The target is the bacterial peptide methionine sulfoxide reductase MsrB.

Target sequence: MKGKDKIIRTEQEWKNILTPEQYTILREKGTERPFTGKYDLFFEPGTYVCAGCGHELFISDSKFNSGCGWPAFDAPVEKSAIEYKKDKGFGMMRVEILCSNCGGHLGHVFNDGPTETGERYCVNSASLNFKEEETKE

Starting antibody Fv, numbered sequentially along each chain: VH: EVKLEESGGGLVQPGGSMKLSCVASGFTFGDYAVNWVRQSPEKGLEWVAEIFVYGSIQVTYYAESVKGRFTISSDKSKRSVYLQMNNLRAEDTGIYFCSLKIGYGDYWGQGTLVTVSS VL: QAVVTQESALTTSPGETVTLTCRSSTGATDDWEHANWVQEKPDHLFTGLIGGMNIRVPGVPARFSGSLIGDKAALTITGAQTDDEAIYFCALEGVDSTVFGGGTKLTVL

All structures and effects described here are computed, and none has been confirmed by experiment.

## Candidate 1

Three heavy-chain substitutions, D to L at position 31 in CDR-H1 and F to D at 52 and Y to I at 54 in CDR-H2, are predicted to diminish binding sharply. In the starting design all three residues pack against the target's M93, and both rings also reach its V95. The variant has no reliable placement. Putting a carboxylate against that hydrophobic patch is plausibly costly, though the three effects cannot be separated.

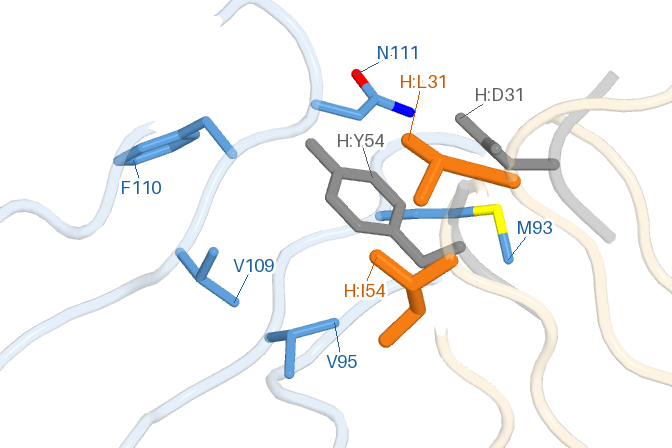
Heavy-chain Y54I and D31L, laid onto the earlier pose near target M93, V95 and N111, with old side chains gray, new ones orange and target residues blue. Each close-up shows one of several predicted models, with close polar atoms joined by dashes; only those that persist from model to model count as bonds in the text.

## Candidate 2

Changing Y to F at heavy-chain position 32, in CDR-H1, is predicted to boost binding. Either ring only grazes the target's M93, so direct contact does not explain the gain. Heavy-chain F52 picks up target K88 and G89 while light-chain E33 lets go of K88, suggesting that removing the hydroxyl lets the loops settle differently. This becomes the best design so far.

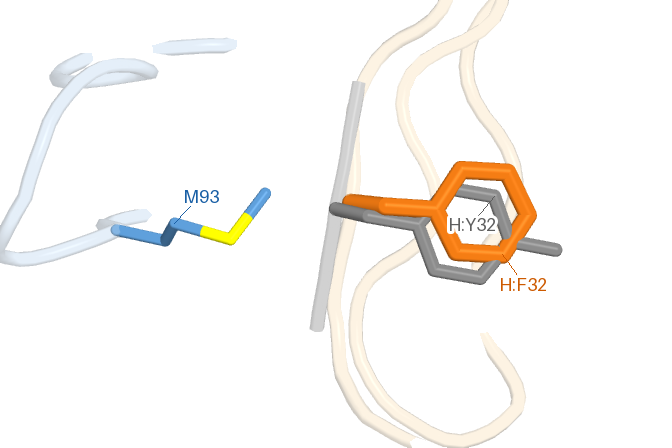
Heavy-chain Y32F beside target M93.

## Candidate 3

The heavy chain takes F to K at position 52, Y to F at 54 and G to Y at 105 in CDR-H3, and predicted binding falls steeply. F52 lay against target K86, K88, G89, M93 and V95, while G105 just brushed target F90. No dependable pose emerges. A lysine beside two target lysines may be repelled, and a tyrosine may not fit where a glycine stood.

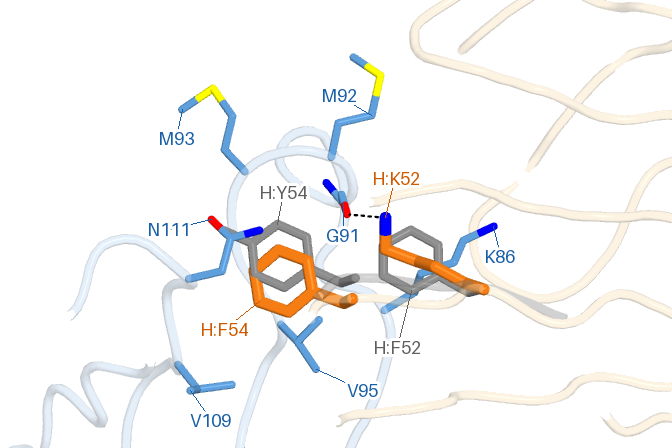
Heavy-chain Y54F and F52K with target K86, M93, V95 and N111.

## Candidate 4

Heavy-chain S to T at position 56 and K to R at 101, with light-chain G to N at framework position 51, are predicted to diminish binding greatly. T56 preserves the serine's hydrogen bond to target E119. Heavy-chain K101 packed on target F90 and light-chain G51 skimmed it, but neither replacement holds a steady contact. Heavy-chain D31 also leaves target M93, so conservative-looking changes can reach well beyond their own sites.

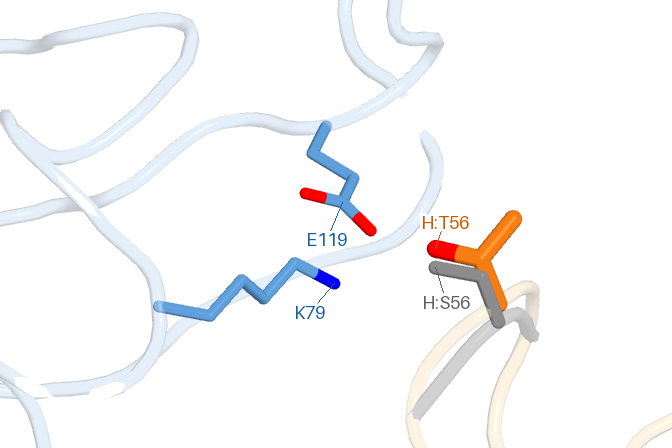
Heavy-chain S56T with target K79 and E119.

## Candidate 5

With heavy-chain Y to V at position 54 and S to R at 56, plus light-chain V to E at 95 in CDR-L3, predicted binding is essentially unchanged. V54 still packs on target M93, V95 and N111, but loses F110 and the hydrogen bond to the N111 backbone. R56 gives up the hydrogen bond to target E119. Light-chain E95 turns a glancing contact into salt bridges with target K29 and K85, which may offset those losses. The substitutions are not carried forward.

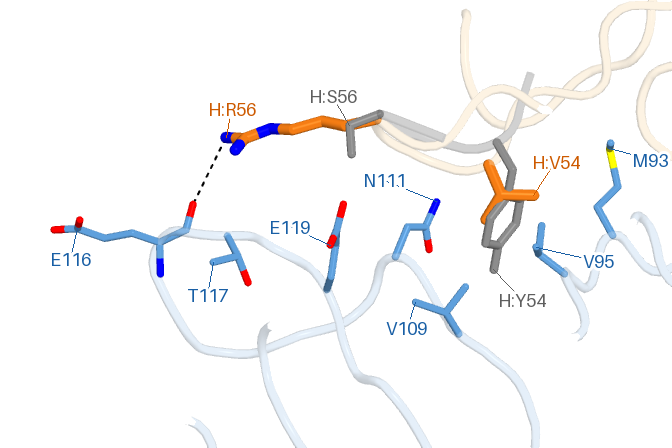
Heavy-chain Y54V and S56R with target M93, V95, N111 and E119.

## Candidate 6

On its own, V to M at heavy-chain position 53 in CDR-H2 is predicted to diminish binding. The valine lightly touched target M93, and the methionine finds no lasting partner. Heavy-chain F52 slips off target K88 and G89, and heavy-chain G103 loses its backbone hydrogen bond to target G91. The valine probably matters more for shaping its loop than for contact.

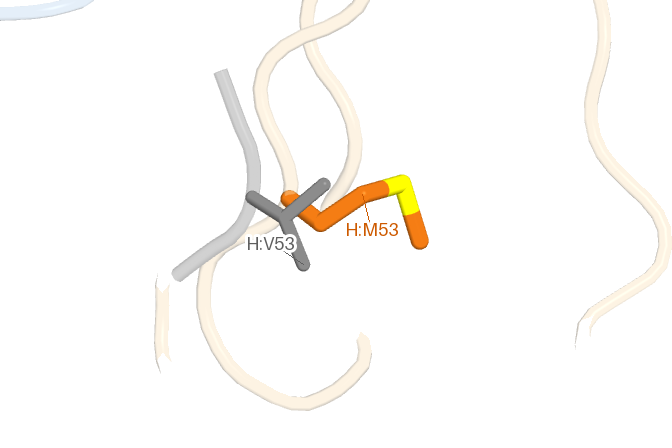
Heavy-chain V53M, with no target residue close enough to be drawn.

## Candidate 7

Predicted binding drops when heavy-chain G to L at position 103 and Y to F at 104, both in CDR-H3, accompany light-chain E to D at 93. F104 packs on target F90 and G91 as the tyrosine did, and neither light-chain acid engages the target steadily. The clearest local difference is at 103, where leucine loses the glycine's backbone hydrogen bond to target G91, perhaps because its bulk hinders a close approach.

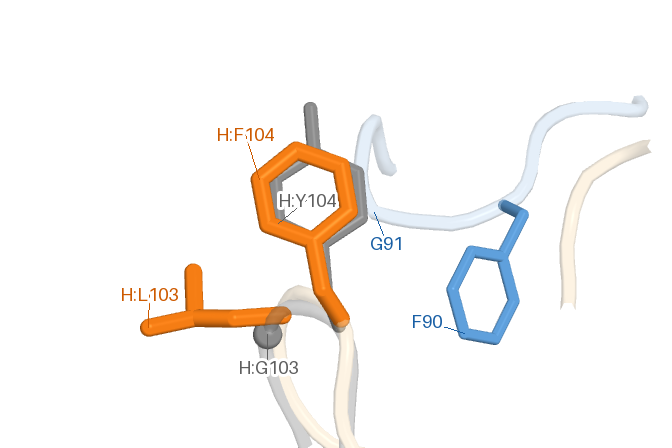
Heavy-chain Y104F and G103L against target F90 and G91.

## Candidate 8

A single substitution, Y to T at heavy-chain position 54, is predicted to diminish binding. The tyrosine spanned target M93, V95, F110 and N111, whereas threonine reaches only V95. The pose shifts, and new light-chain contacts with target G91 and K88 apparently do not compensate. The similarly sized valine kept more of this patch in candidate 5, so nonpolar character may matter alongside size, although valine came with other changes.

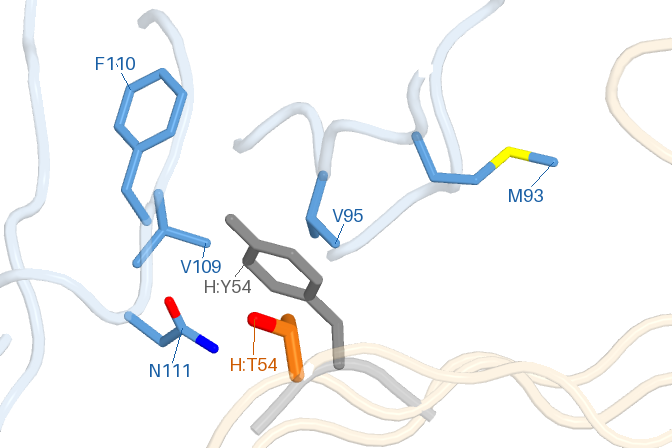
Heavy-chain Y54T with target M93, V95, F110 and N111.

## Candidate 9

Reversing a charge with K to E at heavy-chain position 101, in CDR-H3, leaves predicted binding about level. The lysine's packing on target F90 gives way to a salt bridge with target K88, and light-chain E93 now pairs with target K86 and K88. However, the backbone hydrogen bond from heavy-chain G103 to target G91 disappears. Salt bridges must repay the cost of stripping water from their charges, which may be why these add so little. K101 stays.

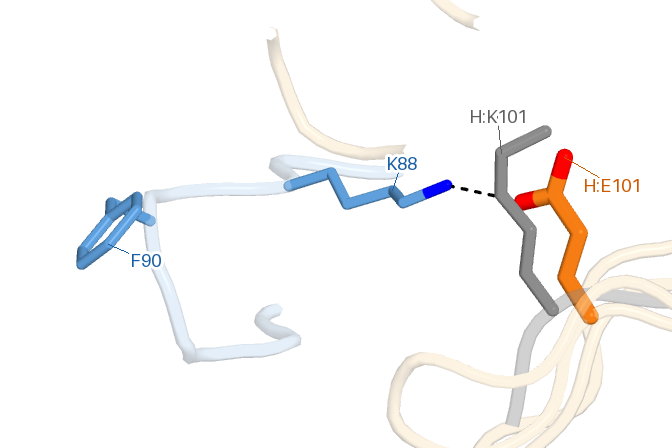
Heavy-chain K101E with target K88 and F90.

## Candidate 10

Heavy-chain F to A at position 32 and V to D at 53, combined with light-chain G to D at 51, are predicted to diminish binding. Light-chain D51 gains a salt bridge to target K88. Both heavy-chain positions lose their light touch on target M93, and heavy-chain Y54 comes off that methionine too. F32 and V53 may support the residues that do the packing, a role one new ion pair does not seem to replace.

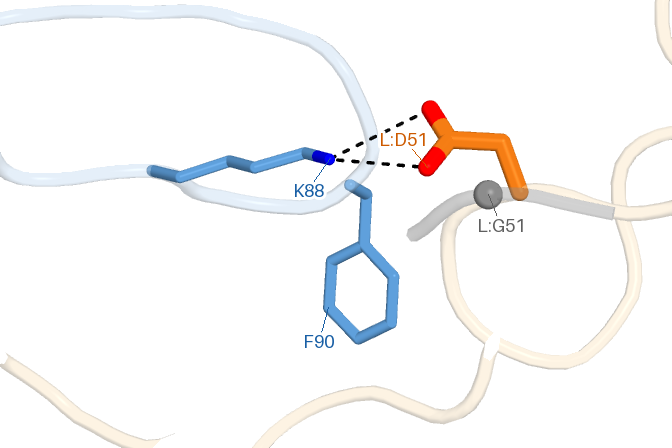
Light-chain G51D with target K88 and F90.

## Candidate 11

The heavy-chain substitutions D to N at position 31, F to L at 52 and G to S at 105 lower predicted binding. N31 keeps the hydrogen bond to target N111 but no longer packs on M93. L52 holds only target K86 and M93 from the ring's wider footprint, and S105 has no stable contact. The pose moves, and heavy-chain Y104 leaves target F90. Leucine may simply cover too little surface, though it is not tested alone.

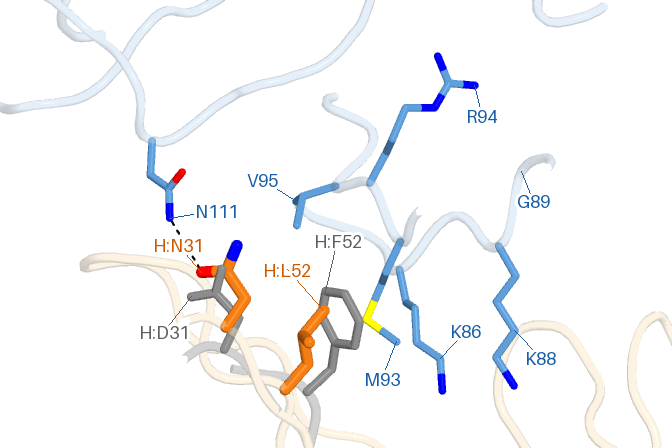
Heavy-chain F52L and D31N with target K86, M93, V95 and N111.

## Candidate 12

Swapping G to R at heavy-chain position 103 is predicted to diminish binding. The backbone hydrogen bond to target G91 survives, the arginine adds no contact, and heavy-chain F52 loses target K88 and G89. The contacts explain little here. Taken with the leucine of candidate 7, the result suggests that this loop prefers glycine's small size or flexibility.

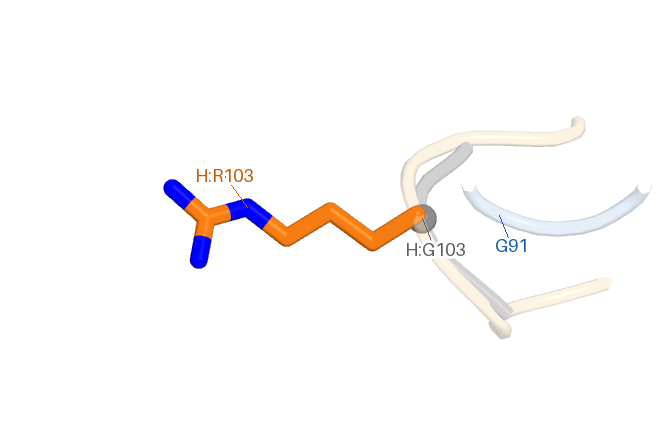
Heavy-chain G103R beside target G91.

## Candidate 13

Binding is predicted to weaken with heavy-chain Y to F at position 54, S to N at 56 and Y to S at 104. F54 retains target V95, F110 and N111 but loses M93 and the hydrogen bond to the N111 backbone. N56 only brushes target E119, and S104 cannot replace the ring's packing on target F90 and G91. The pose shifts, plausibly because several anchors loosen at once.

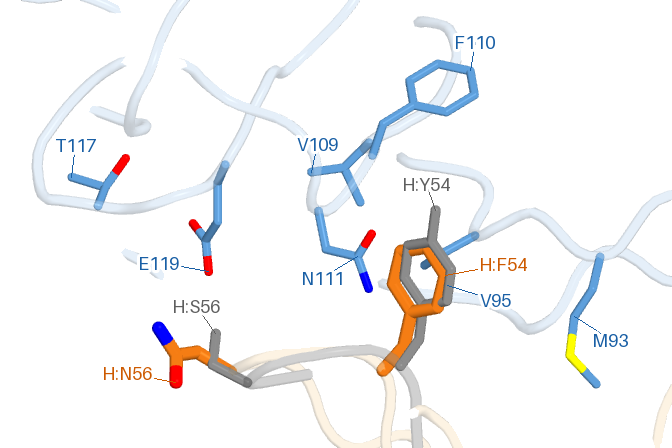
Heavy-chain Y54F and S56N with target V95, F110, N111 and E119.

## Candidate 14

Heavy-chain F to W at position 52 and G to P at 55, with light-chain H to I at 34 in CDR-L1, are predicted to boost binding. In a shifted pose, W52 lies along the target strand at M93, R94 and V95, giving up K86, K88 and G89. P55 packs on target G118 and E119, where glycine only grazed N111, and may also stiffen CDR-H2. Light-chain I34 meets target K88 and G91, whereas the histidine had no steady partner.

Heavy-chain D31 and Y54 leave target M93 and gain F110 and V109, respectively. The added packing could explain the improvement, but no substitution can be credited alone. All three enter the best design so far.

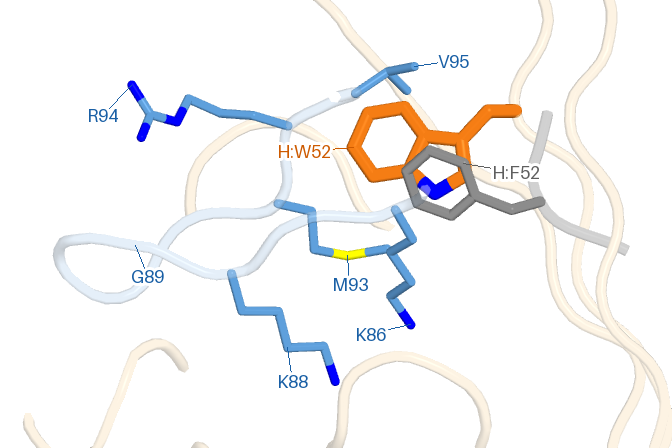
Heavy-chain F52W with target K86, K88, M93, R94 and V95.

## Candidate 15

Returning P to G at heavy-chain position 55, alongside light-chain D to T at 30 and E to N at 93, is predicted to diminish binding severely. The proline packed on target G118 and E119, while the two acids had little or no contact. The variant cannot be placed with confidence. Losing the proline's packing and rigidity may be responsible, but so may removing negative charge from an antibody facing a lysine-rich surface.

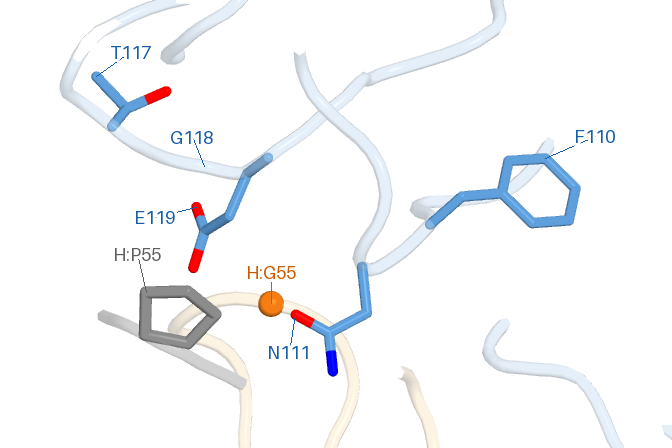
Heavy-chain P55G, laid onto the earlier pose near target G118 and E119.

## Candidate 16

K to E at heavy-chain position 101, now on the candidate 14 background, brings a large drop in predicted binding. The lysine had no steady contact here, while glutamate bridges to target K88 and packs on M93. Meanwhile, heavy-chain D31 loses target F110 and the N111 backbone, and heavy-chain Y54 loses V109. The new charge seems to pull the interface out of its better arrangement. A substitution that was neutral in candidate 9 thus becomes costly among different neighbors.

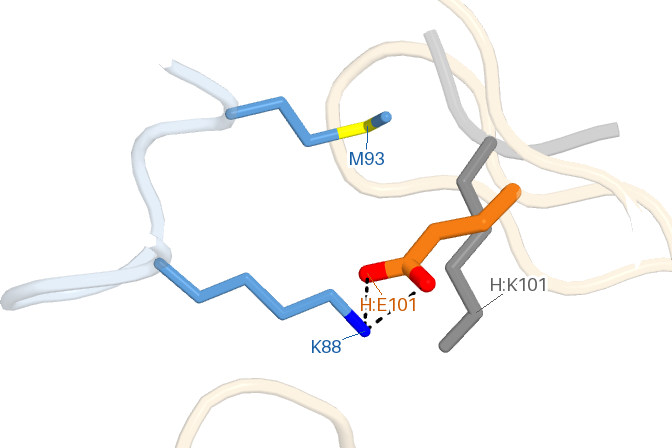
Heavy-chain K101E with target K88 and M93.

## What the target wants

The best design overall is candidate 14, which carries heavy-chain Y32F, F52W and G55P and light-chain H34I. It is predicted to bind better than the starting design, with moderate confidence in the modelled interface.

Final sequence: VH: EVKLEESGGGLVQPGGSMKLSCVASGFTFGDFAVNWVRQSPEKGLEWVAEIWVYPSIQVTYYAESVKGRFTISSDKSKRSVYLQMNNLRAEDTGIYFCSLKIGYGDYWGQGTLVTVSS VL: QAVVTQESALTTSPGETVTLTCRSSTGATDDWEIANWVQEKPDHLFTGLIGGMNIRVPGVPARFSGSLIGDKAALTITGAQTDDEAIYFCALEGVDSTVFGGGTKLTVL

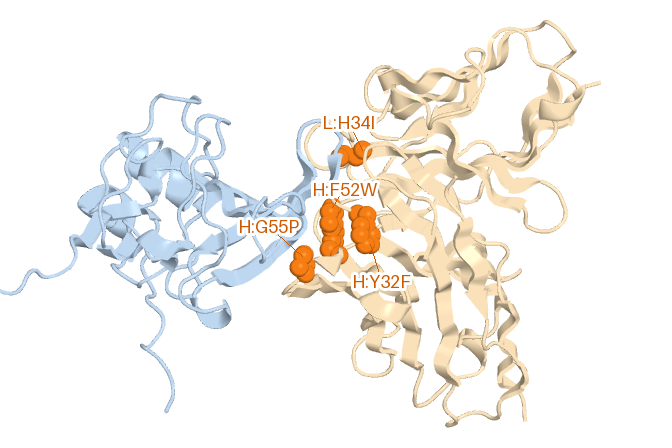
The final complex, with the target pale blue, the binder pale orange and the side chains that differ from the start as orange spheres.

The predictions favor broad packing from CDR-H2 across the target strands bearing M93, V95, V109 and F110. In the heavy chain, that means a large aromatic at 52 and preferably tyrosine at 54, with proline at 55 and a small hydrogen-bonding residue at 56 facing target G118 and E119. Heavy-chain D31 holds the target's N111 backbone, and heavy-chain Y104 and light-chain I34 bring a ring and a nonpolar side chain to the stretch from target K88 to M92. Heavy-chain I57 and V59 on target Y84, and E50 and Y61 on target K86, complete the interface but were never varied.

The predictions also favor F32, V53 and G103 in the heavy chain, whose side chains contribute little or no direct contact. They argue against charge at heavy-chain 52, a small polar residue at 54 and bulk at 103. Nor do they reward chasing the target's lysines: no candidate whose new acid formed a salt bridge improved predicted binding.